# Designing a minibinder against 3-oxoacyl-[acyl-carrier protein] reductase

Our target was 3-oxoacyl-[acyl-carrier protein] reductase from Onygenales.

Target sequence: MSARLQDKVAVITGSSNGIGRAIALRYAAEGAYVVCSDIDPASKGDGDKPTHEAINETYPVASGGKAASRAVFVKADASVSDDVENLVKECVKAFGRLDM

Starting binder: SYVPVIIKIDADADEDEIEDIVKIALKRARKAVAKDPKKYKGILVNIQVKGDDGSEEENEKMAENILKAFAKVLN

The predicted pose of the binder on its target:
């Protein structure tokens, strides 16, 4: 399958529900590594598992690959303050860079 | 530091509108990084969709349109 975001690294805010969840899942399906960010990792719909867990179950990374997992969760308030800076730090820590 | 890019998209935006918004925002951000590459390590993108109250199908369609726009610009 063509992977349009292969090895790209993205931070998705508001990722536990709604469009943010859809974006995170779709990016992972196209080969991206994703930091899933929200105030709460739990999805409010249908008893769905947290987005990062769903990604890791569906799109696991190969043993010995670039990263330990396809996705990680980082709790953050979506405001523009210190939480955004922490998101960048955690993204670089987990995946070595940030592409988007 | 990272150049912040906040991309605001209306929930009813079509594929062409989304592509244009993403292209303009990323082009501006890449230009800003190029002006001071010692200061800026890259771009931080925060996608905000107004009226995020659609069905699951509508949300997945919007996510696909956003993905297409980013893939086109990044490739």
């Amino acid at each position: 399958m063509s992977a349009r975001l292969q090895d790209k690294v993205a931070v998705i805010t508001g990722s536990s529900n709604g469009i943010g969840r859809a974006i995170a899942l779709r990016y992972a399906a196209e080969g991206a590594y994703v930091v899933c960010s929200d105030i709460d990792p739990a999805s409010k719909g249908d008893g769905d598992k947290p987005t990062h867990e769903a990604i890791n179950e569906t799109y696991p990374v190969a043993s010995g690959g670039k990263a330990a997992s396809r996705a990680v969760f980082v709790k953050a308030d979506a405001s523009v303050s210190d939480d955004v800076e922490n998101l960048v730090k955690e993204c670089v820590k987990a995946f070595g860079r940030l592409d988007m | 530091s990272y150049v912040p890019v906040i991309i605001k998209i209306d929930a009813d935006a079509d594929e062409d509108e989304i592509e244009d918004i993403v292209k303009i925002a990323l082009k501006r951000a890449r230009k800003a990084v190029a002006k001071d590459p010692k200061k800026y390590k890259g771009i931080l993108v925060n996608i905000q969709v107004k009226g995020d109250d659609g069905s699951e199908e509508e949300n997945e369609k919007m996510a696909e349109n956003i993905l297409k726009a980013f893939a086109k610009v990044l490739n």

Every structure and binding effect here was computed, and none was measured.

## 1. Positions 46 and 71

We began with isoleucine in place of Asn46 and valine in place of Ala71. Asn46, on the binder's second strand, hydrogen-bonded to target Thr13; Ala71, on its second helix, grazed target Arg4 and Leu5.

Predicted affinity was far higher, and this variant became the parent, the design receiving further swaps. Ile46 packed on target Val11, and Val71 on Arg4. Binder residues 45 and 47 gained backbone hydrogen bonds to Val11. Perhaps strand-loving isoleucine helped the two strands pair, though we cannot credit either swap alone.

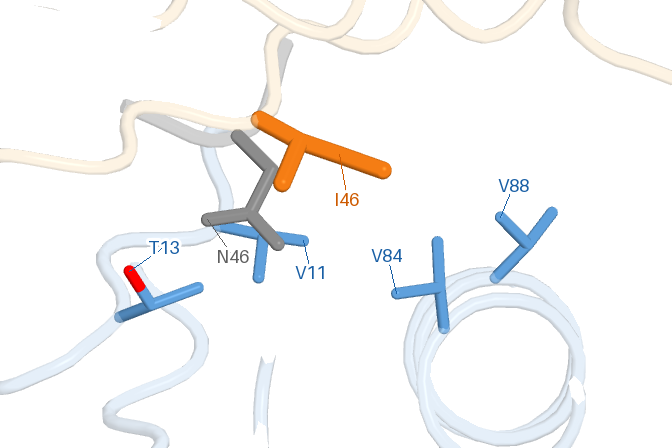
Isoleucine (orange) in place of Asn46 (gray, old binder overlaid on the new pose), with target Val11, Thr13, Val84 and Val88 (blue). Only one of the repeated predictions is pictured each time, with dashes for its possible hydrogen bonds; the text counts only contacts that most of the models share.

## 2. Positions 59 and 64

Next came isoleucine in place of Asn59 and threonine in place of Glu64, both on the second helix. Asn59 lay against target Gly18 and Ile19, while Glu64 formed salt bridges with target Arg4 and Arg26.

The resulting binder was predicted to grip less firmly than the parent. Ile59 found no new partners, and Thr64 offered only a hydrogen bond to Arg26. Losing the negative charge beside those arginines may have been the cost.

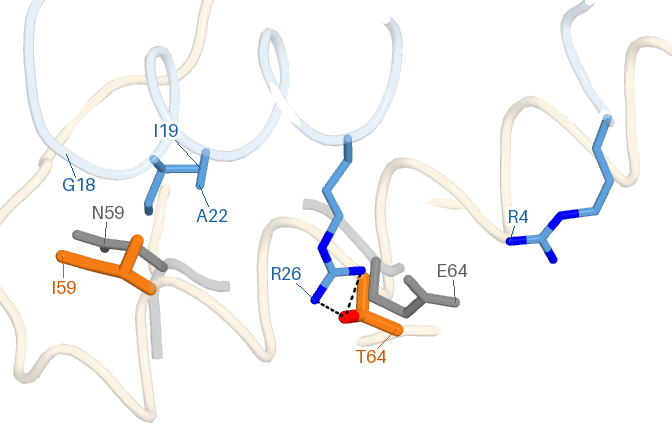
Isoleucine in place of Asn59 and threonine in place of Glu64, with target Arg4, Gly18, Ile19 and Arg26.

## 3. Positions 46 and 71

This step put phenylalanine in place of Ile46, which touched target Val11, and tyrosine in place of Val71, which touched target Arg4.

Together they shifted predicted binding unfavorably. Both contacts survived, and Phe46 also reached target Val84, Leu87 and Val88. Notice that touching more did not help; the rings may have fitted awkwardly.

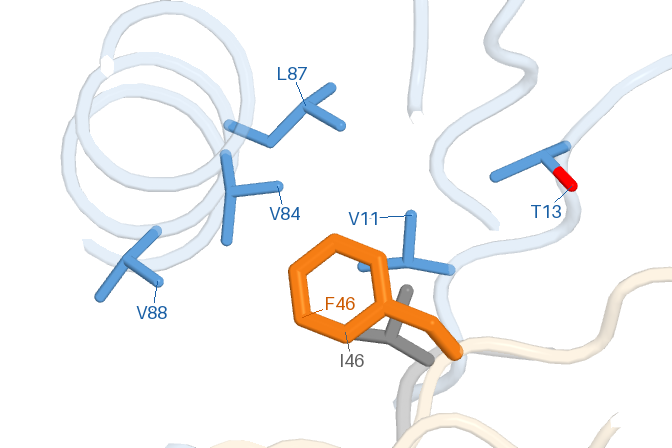
Phenylalanine in place of Ile46, with target Val11, Val84, Leu87 and Val88.

## 4. Positions 23 and 67

Now take glutamate in place of Lys23 and phenylalanine in place of Leu67. Lys23, on the binder's first helix, had no lasting target contact. Leu67, on the second, rested against target Leu5, Arg26, Tyr27 and Glu30.

Predicted affinity was similar, so the parent stayed. Phe67 exchanged Tyr27 for Arg4, binder Glu64 lost its bridge to Arg4, and Glu23 remained uninvolved. Gains and losses may have balanced.

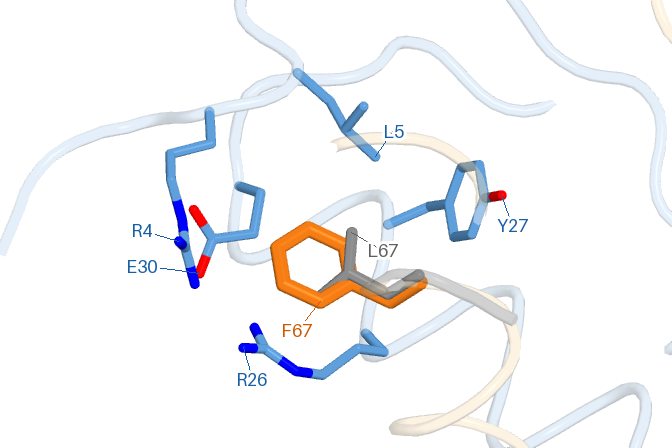
Phenylalanine in place of Leu67, with target Arg4, Leu5, Arg26, Tyr27 and Glu30.

## 5. Positions 46 and 66

Here we had valine in place of Ile46, the neighbor of target Val11, and phenylalanine in place of Ile66, which packed from the second helix onto target Ile23 and Tyr27.

This binder's modelled grip was weaker than the parent's. Val46 kept Val11; Phe66 kept Ile23 but met Tyr27 through a backbone hydrogen bond. Binder Leu67 lost Tyr27, and Glu64 lost Arg4. The ring may have unsettled the helix, or valine may have filled its space less well.

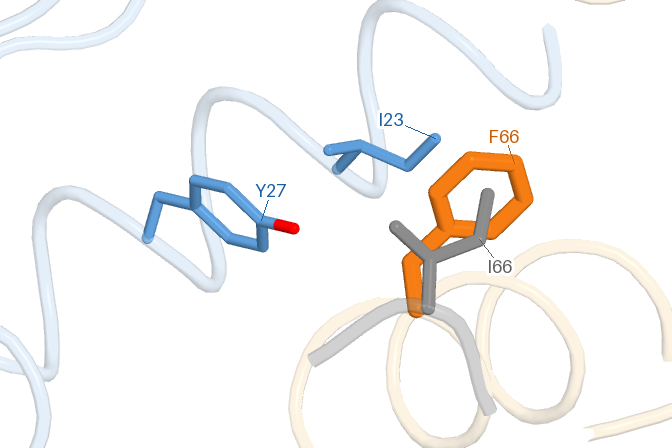
Phenylalanine in place of Ile66, with target Ile23 and Tyr27.

## 6. Positions 41 and 67

Glycine in place of Lys41, a loop residue with no stable target contact, accompanied phenylalanine in place of Leu67, which met target Leu5, Arg26, Tyr27 and Glu30.

The pair left predicted binding about where it was, and we kept the parent. Gly41 stayed clear of the target, while Phe67 repeated its exchange from step 4, again with Glu64 losing Arg4. The ring appeared merely tolerated.

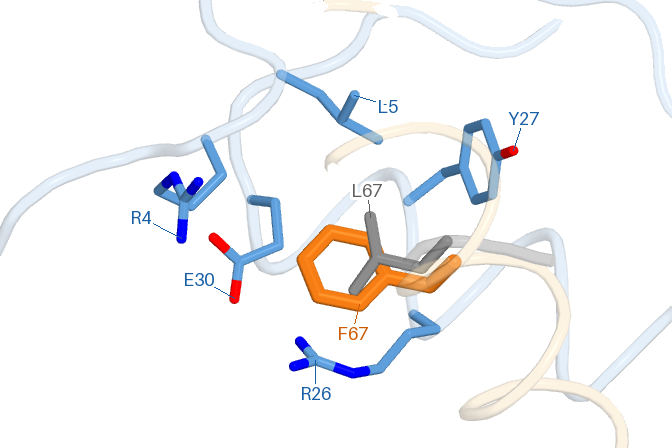
Phenylalanine in place of Leu67, beside target Arg4, Leu5, Arg26, Tyr27 and Glu30.

## 7. Positions 46 and 49

Both swaps were on the second strand: tyrosine in place of Ile46, against target Val11, and tyrosine in place of Val49, against target Ile19.

Predicted affinity was far below the parent's. The tyrosines kept those partners, and Tyr46 added target Thr13 and Val84. But look at the backbone: binder Ile47 lost its hydrogen bond with Thr13, and binder Asp53 lost its bond to Ile19's main chain. The bulk plausibly pried this region apart.

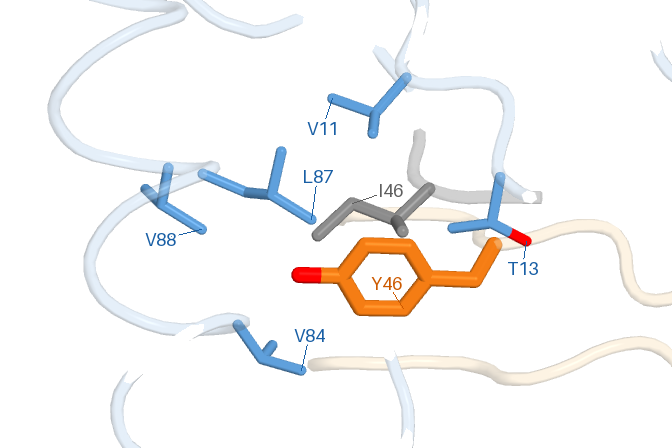
Tyrosine in place of Ile46, with target Val11, Thr13 and Val84.

## 8. Positions 2 and 49

We then had asparagine in place of Tyr2, a loop residue brushing target Val92, and tyrosine in place of Val49, which packed on target Ile19.

The binder was predicted to hold much less firmly. Asn2 only skimmed Val92 and Leu98, Tyr49 stayed on Ile19, and binder Leu67 lost target Tyr27. These changes explain little, but tyrosine at 49 was shared with step 7, making it a suspect.

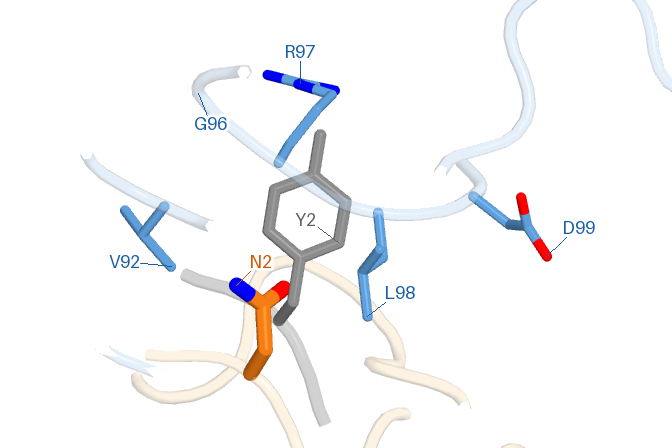
Asparagine in place of Tyr2, with target Val92 and Leu98.

## 9. Positions 4, 44 and 45

This step combined alanine in place of Pro4, arginine in place of Leu44 and phenylalanine in place of Val45. Pro4, on the first strand, grazed target Val88. On the second, Leu44 packed on target Val11, Val88 and Cys91, and Val45 paired its backbone with Val11.

Computed binding hardly moved, and the parent remained. Ala4 still grazed Val88, and Phe45 preserved the pairing, which uses only main-chain atoms. Arg44 lay against target Val9 and Cys91, its long carbon chain perhaps standing in for leucine.

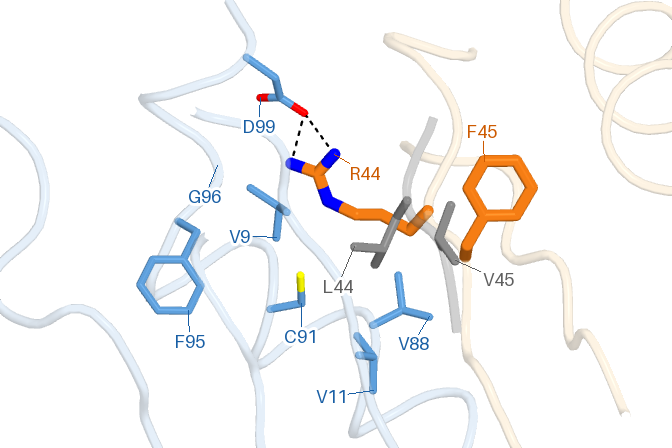
Arginine in place of Leu44 and phenylalanine in place of Val45, with target Val9, Val11, Val88 and Cys91.

## 10. Positions 41 and 46

Consider proline in place of Lys41, in its loop clear of the target, with alanine in place of Ile46, on target Val11.

Predicted affinity was lower than the parent's. Pro41 found no partner, and Ala46 still touched Val11. A methyl group buries less surface and favors strands less than isoleucine does, although proline could also have strained the loop.

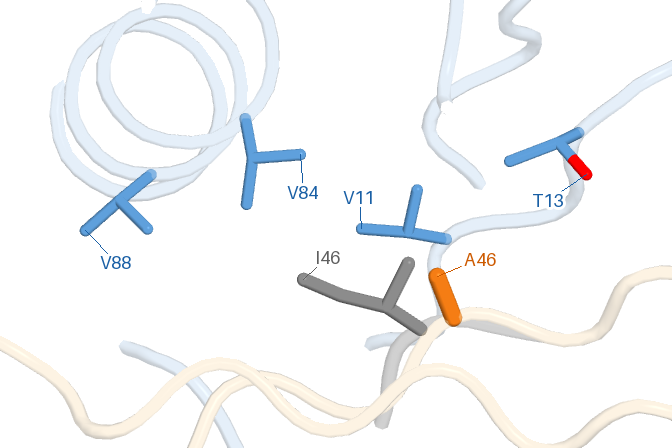
Alanine in place of Ile46, with target Val11, Thr13, Val84 and Val88.

## 11. Positions 46 and 53

Threonine in place of Ile46, the partner of target Val11, came with tyrosine in place of Asp53. From its loop, Asp53 touched target Gly18 and hydrogen-bonded to the backbone of Ile19.

The expected grip was far weaker. Thr46 moved to target Thr13, binder Ile47 lost target Ile12, and Tyr53 packed on Ile19 without the hydrogen bond. Aspartate suits exposed backbone amides at a helix's start, so a polar anchor and a hydrophobic one may have gone together.

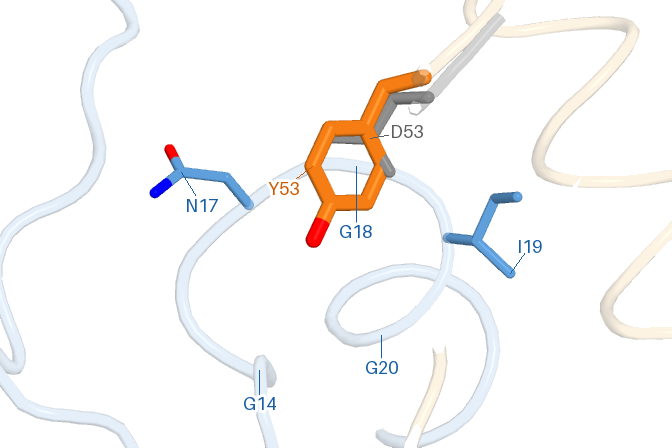
Tyrosine in place of Asp53, with target Asn17, Gly18 and Ile19.

## 12. Positions 3, 50 and 67

Here were leucine in place of Val3, leucine in place of Lys50 and phenylalanine in place of Leu67. The first two, both strand positions, lacked persistent target contacts; Leu67 touched target Leu5, Arg26, Tyr27 and Glu30.

The swaps shifted predicted binding favorably, giving us a new parent. Neither new leucine engaged the target. Phe67 behaved as before, Glu64 lost Arg4, and binder Val71 gained Leu5. Since Phe67 had brought no gain in steps 4 and 6, the leucines may have helped indirectly, through the binder's fold.

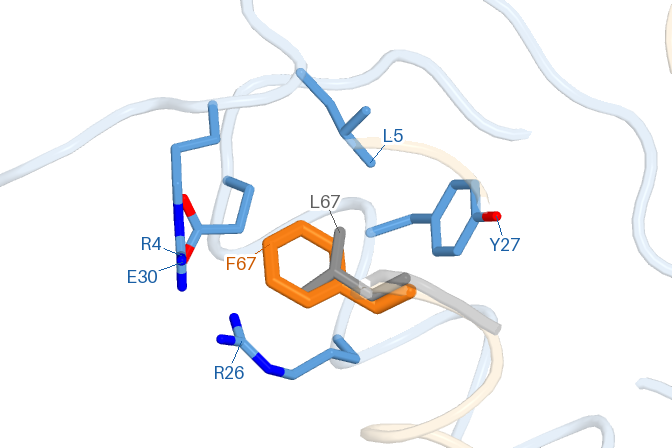
Phenylalanine in place of Leu67, among target Arg4, Leu5, Arg26, Tyr27 and Glu30.

## 13. Positions 44 and 63

Next were asparagine in place of Leu44, which contacted target Val11, Val88, Cys91 and Leu98, and phenylalanine in place of Ala63, which nestled from the second helix against target Ala22 and Ile23.

Predicted affinity fell far below the parent's. Asn44 retained only Val88 and Leu98, while Phe63 lay instead against target Leu5, Arg26, Tyr27 and Glu30. Binder Val45 lost its backbone bond to Val11, and Ile47 lost Ile23 and Tyr27. A ring too large for alanine's niche may have displaced the binder.

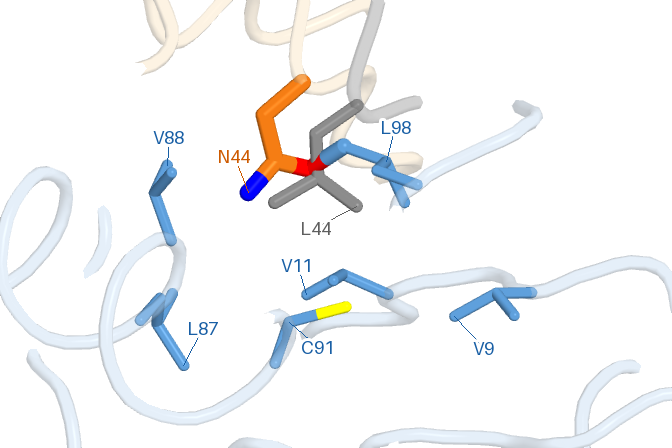
Asparagine in place of Leu44, with target Val11, Val88, Cys91 and Leu98.

## 14. Positions 59 and 70

On the second helix came glutamine in place of Asn59, beside target Gly18 and Ile19, and leucine in place of Phe70, against target Tyr27.

This binder was predicted to grip far less firmly. Yet both residues kept their partners, with only scattered changes elsewhere. The contacts leave this unexplained, though lost aromatic packing against Tyr27 is one possibility.

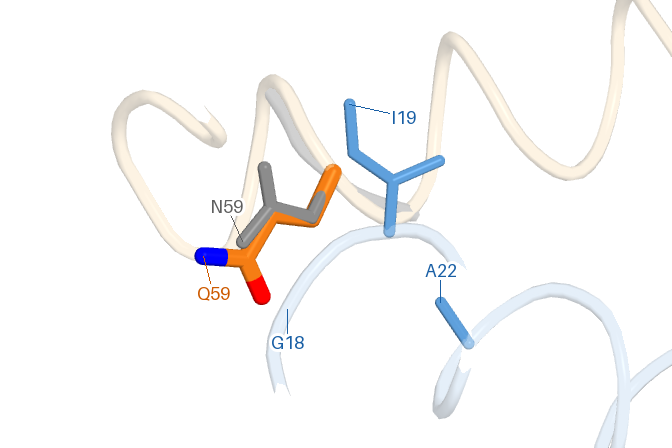
Glutamine in place of Asn59, with target Gly18, Ile19 and Ala22.

## 15. Positions 45, 46 and 67

We had threonine in place of Val45, alanine in place of Ile46 and tyrosine in place of Phe67. Val45 paired with target Val11 and packed on Met100; Ile46 touched Val11; Phe67 met target Arg4, Leu5, Arg26 and Glu30.

Modelled binding shifted unfavorably from the parent. Thr45 kept the pairing but lost Met100, Ala46 still met Val11, and Tyr67 added a hydrogen bond to Glu30. That bond apparently could not repay the thinner hydrophobic packing along the strand.

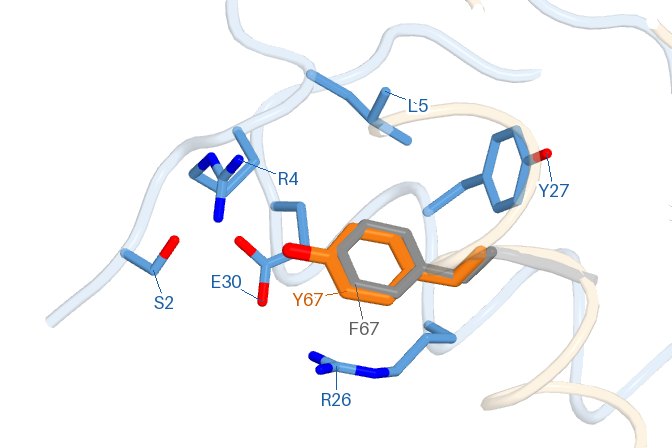
Tyrosine in place of Phe67, with target Arg4, Leu5, Arg26 and Glu30.

## 16. Positions 4 and 44

Now take glutamate in place of Pro4, which packed on target Val84 and Val88, and serine in place of Leu44, which touched target Val11, Val88, Cys91 and Leu98.

Predicted affinity was lower than the parent's. Glu4 kept only Val88, Ser44 kept only Leu98, and binder Tyr2 lost target Val92. These polar groups probably suited the greasy surface poorly.

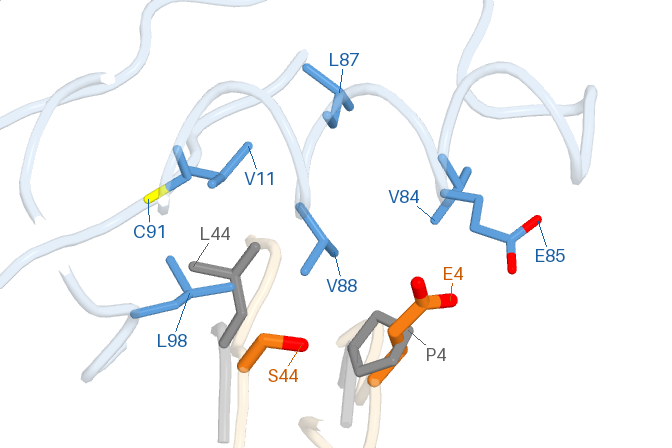
Serine in place of Leu44 and glutamate in place of Pro4, with target Val11, Val84, Val88 and Leu98.

## 17. Positions 43 and 44

This step brought methionine in place of Ile43, a strand residue skimming target Leu98 and Met100, and alanine in place of Leu44, which touched target Val11, Val88, Cys91 and Leu98.

The binder was predicted to grip more firmly and replaced the parent. Met43 still only skimmed its neighbors, and Ala44 touched just Val88. Binder Ile6 gained target Val84, while Ile47 lost Ile23. A small nonpolar residue may have let the surfaces settle, but the contacts give no clear explanation.

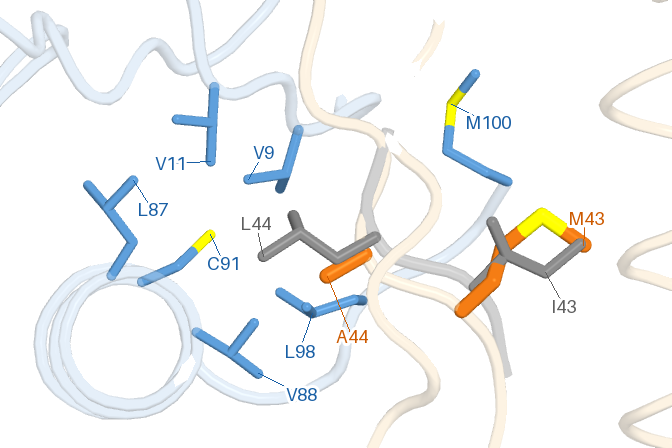
Alanine in place of Leu44 and methionine in place of Ile43, with target Val11, Val88, Leu98 and Met100.

## What the predictions favored

That design was the best overall, carrying the swaps from steps 1, 12 and 17, with a confidently modelled interface and far better predicted binding than the start.

Final binder: SYLPVIIKIDADADEDEIEDIVKIALKRARKAVAKDPKKYKGMAVIIQVLGDDGSEEENEKMAENIFKAFVKVLN

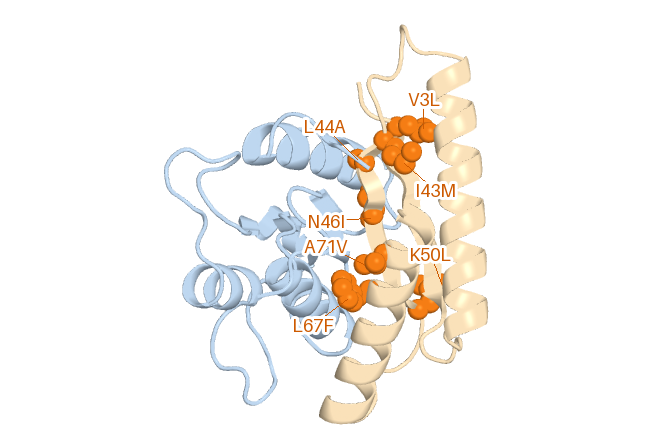
The final complex, with the target pale blue, the binder pale orange and side chains differing from the start as orange spheres.

Because swaps always came in groups, single-position preferences remain inferences. The predictions favored a binder strand pairing through Val45 and Ile47 with target Val11 and Thr13. Isoleucine suited position 46, where every replacement, larger, smaller or more polar, belonged to a poorer variant. Position 44 did not need bulk, and binder Pro4, Ile6 and Ala44 gave nonpolar cover to target Val84 and Val88.

Around target Gly18 and Ile19, the predictions favored compact Val49, hydrogen-bonding Asp53 and Asn59. Along the binder's helix, they favored small Ala63 and aliphatic Ile66 against target Ile23, acidic Glu64 by Arg26, leucine or phenylalanine at 67, aromatic Phe70 against Tyr27, and Val71 by Arg4 and Leu5.

The swaps to avoid, on this computed evidence, were rings at binder positions 46, 49, 53, 63 and 66, and short polar side chains at 44. Above all, the favored designs kept the strands paired, which appeared to matter more than touching additional target residues.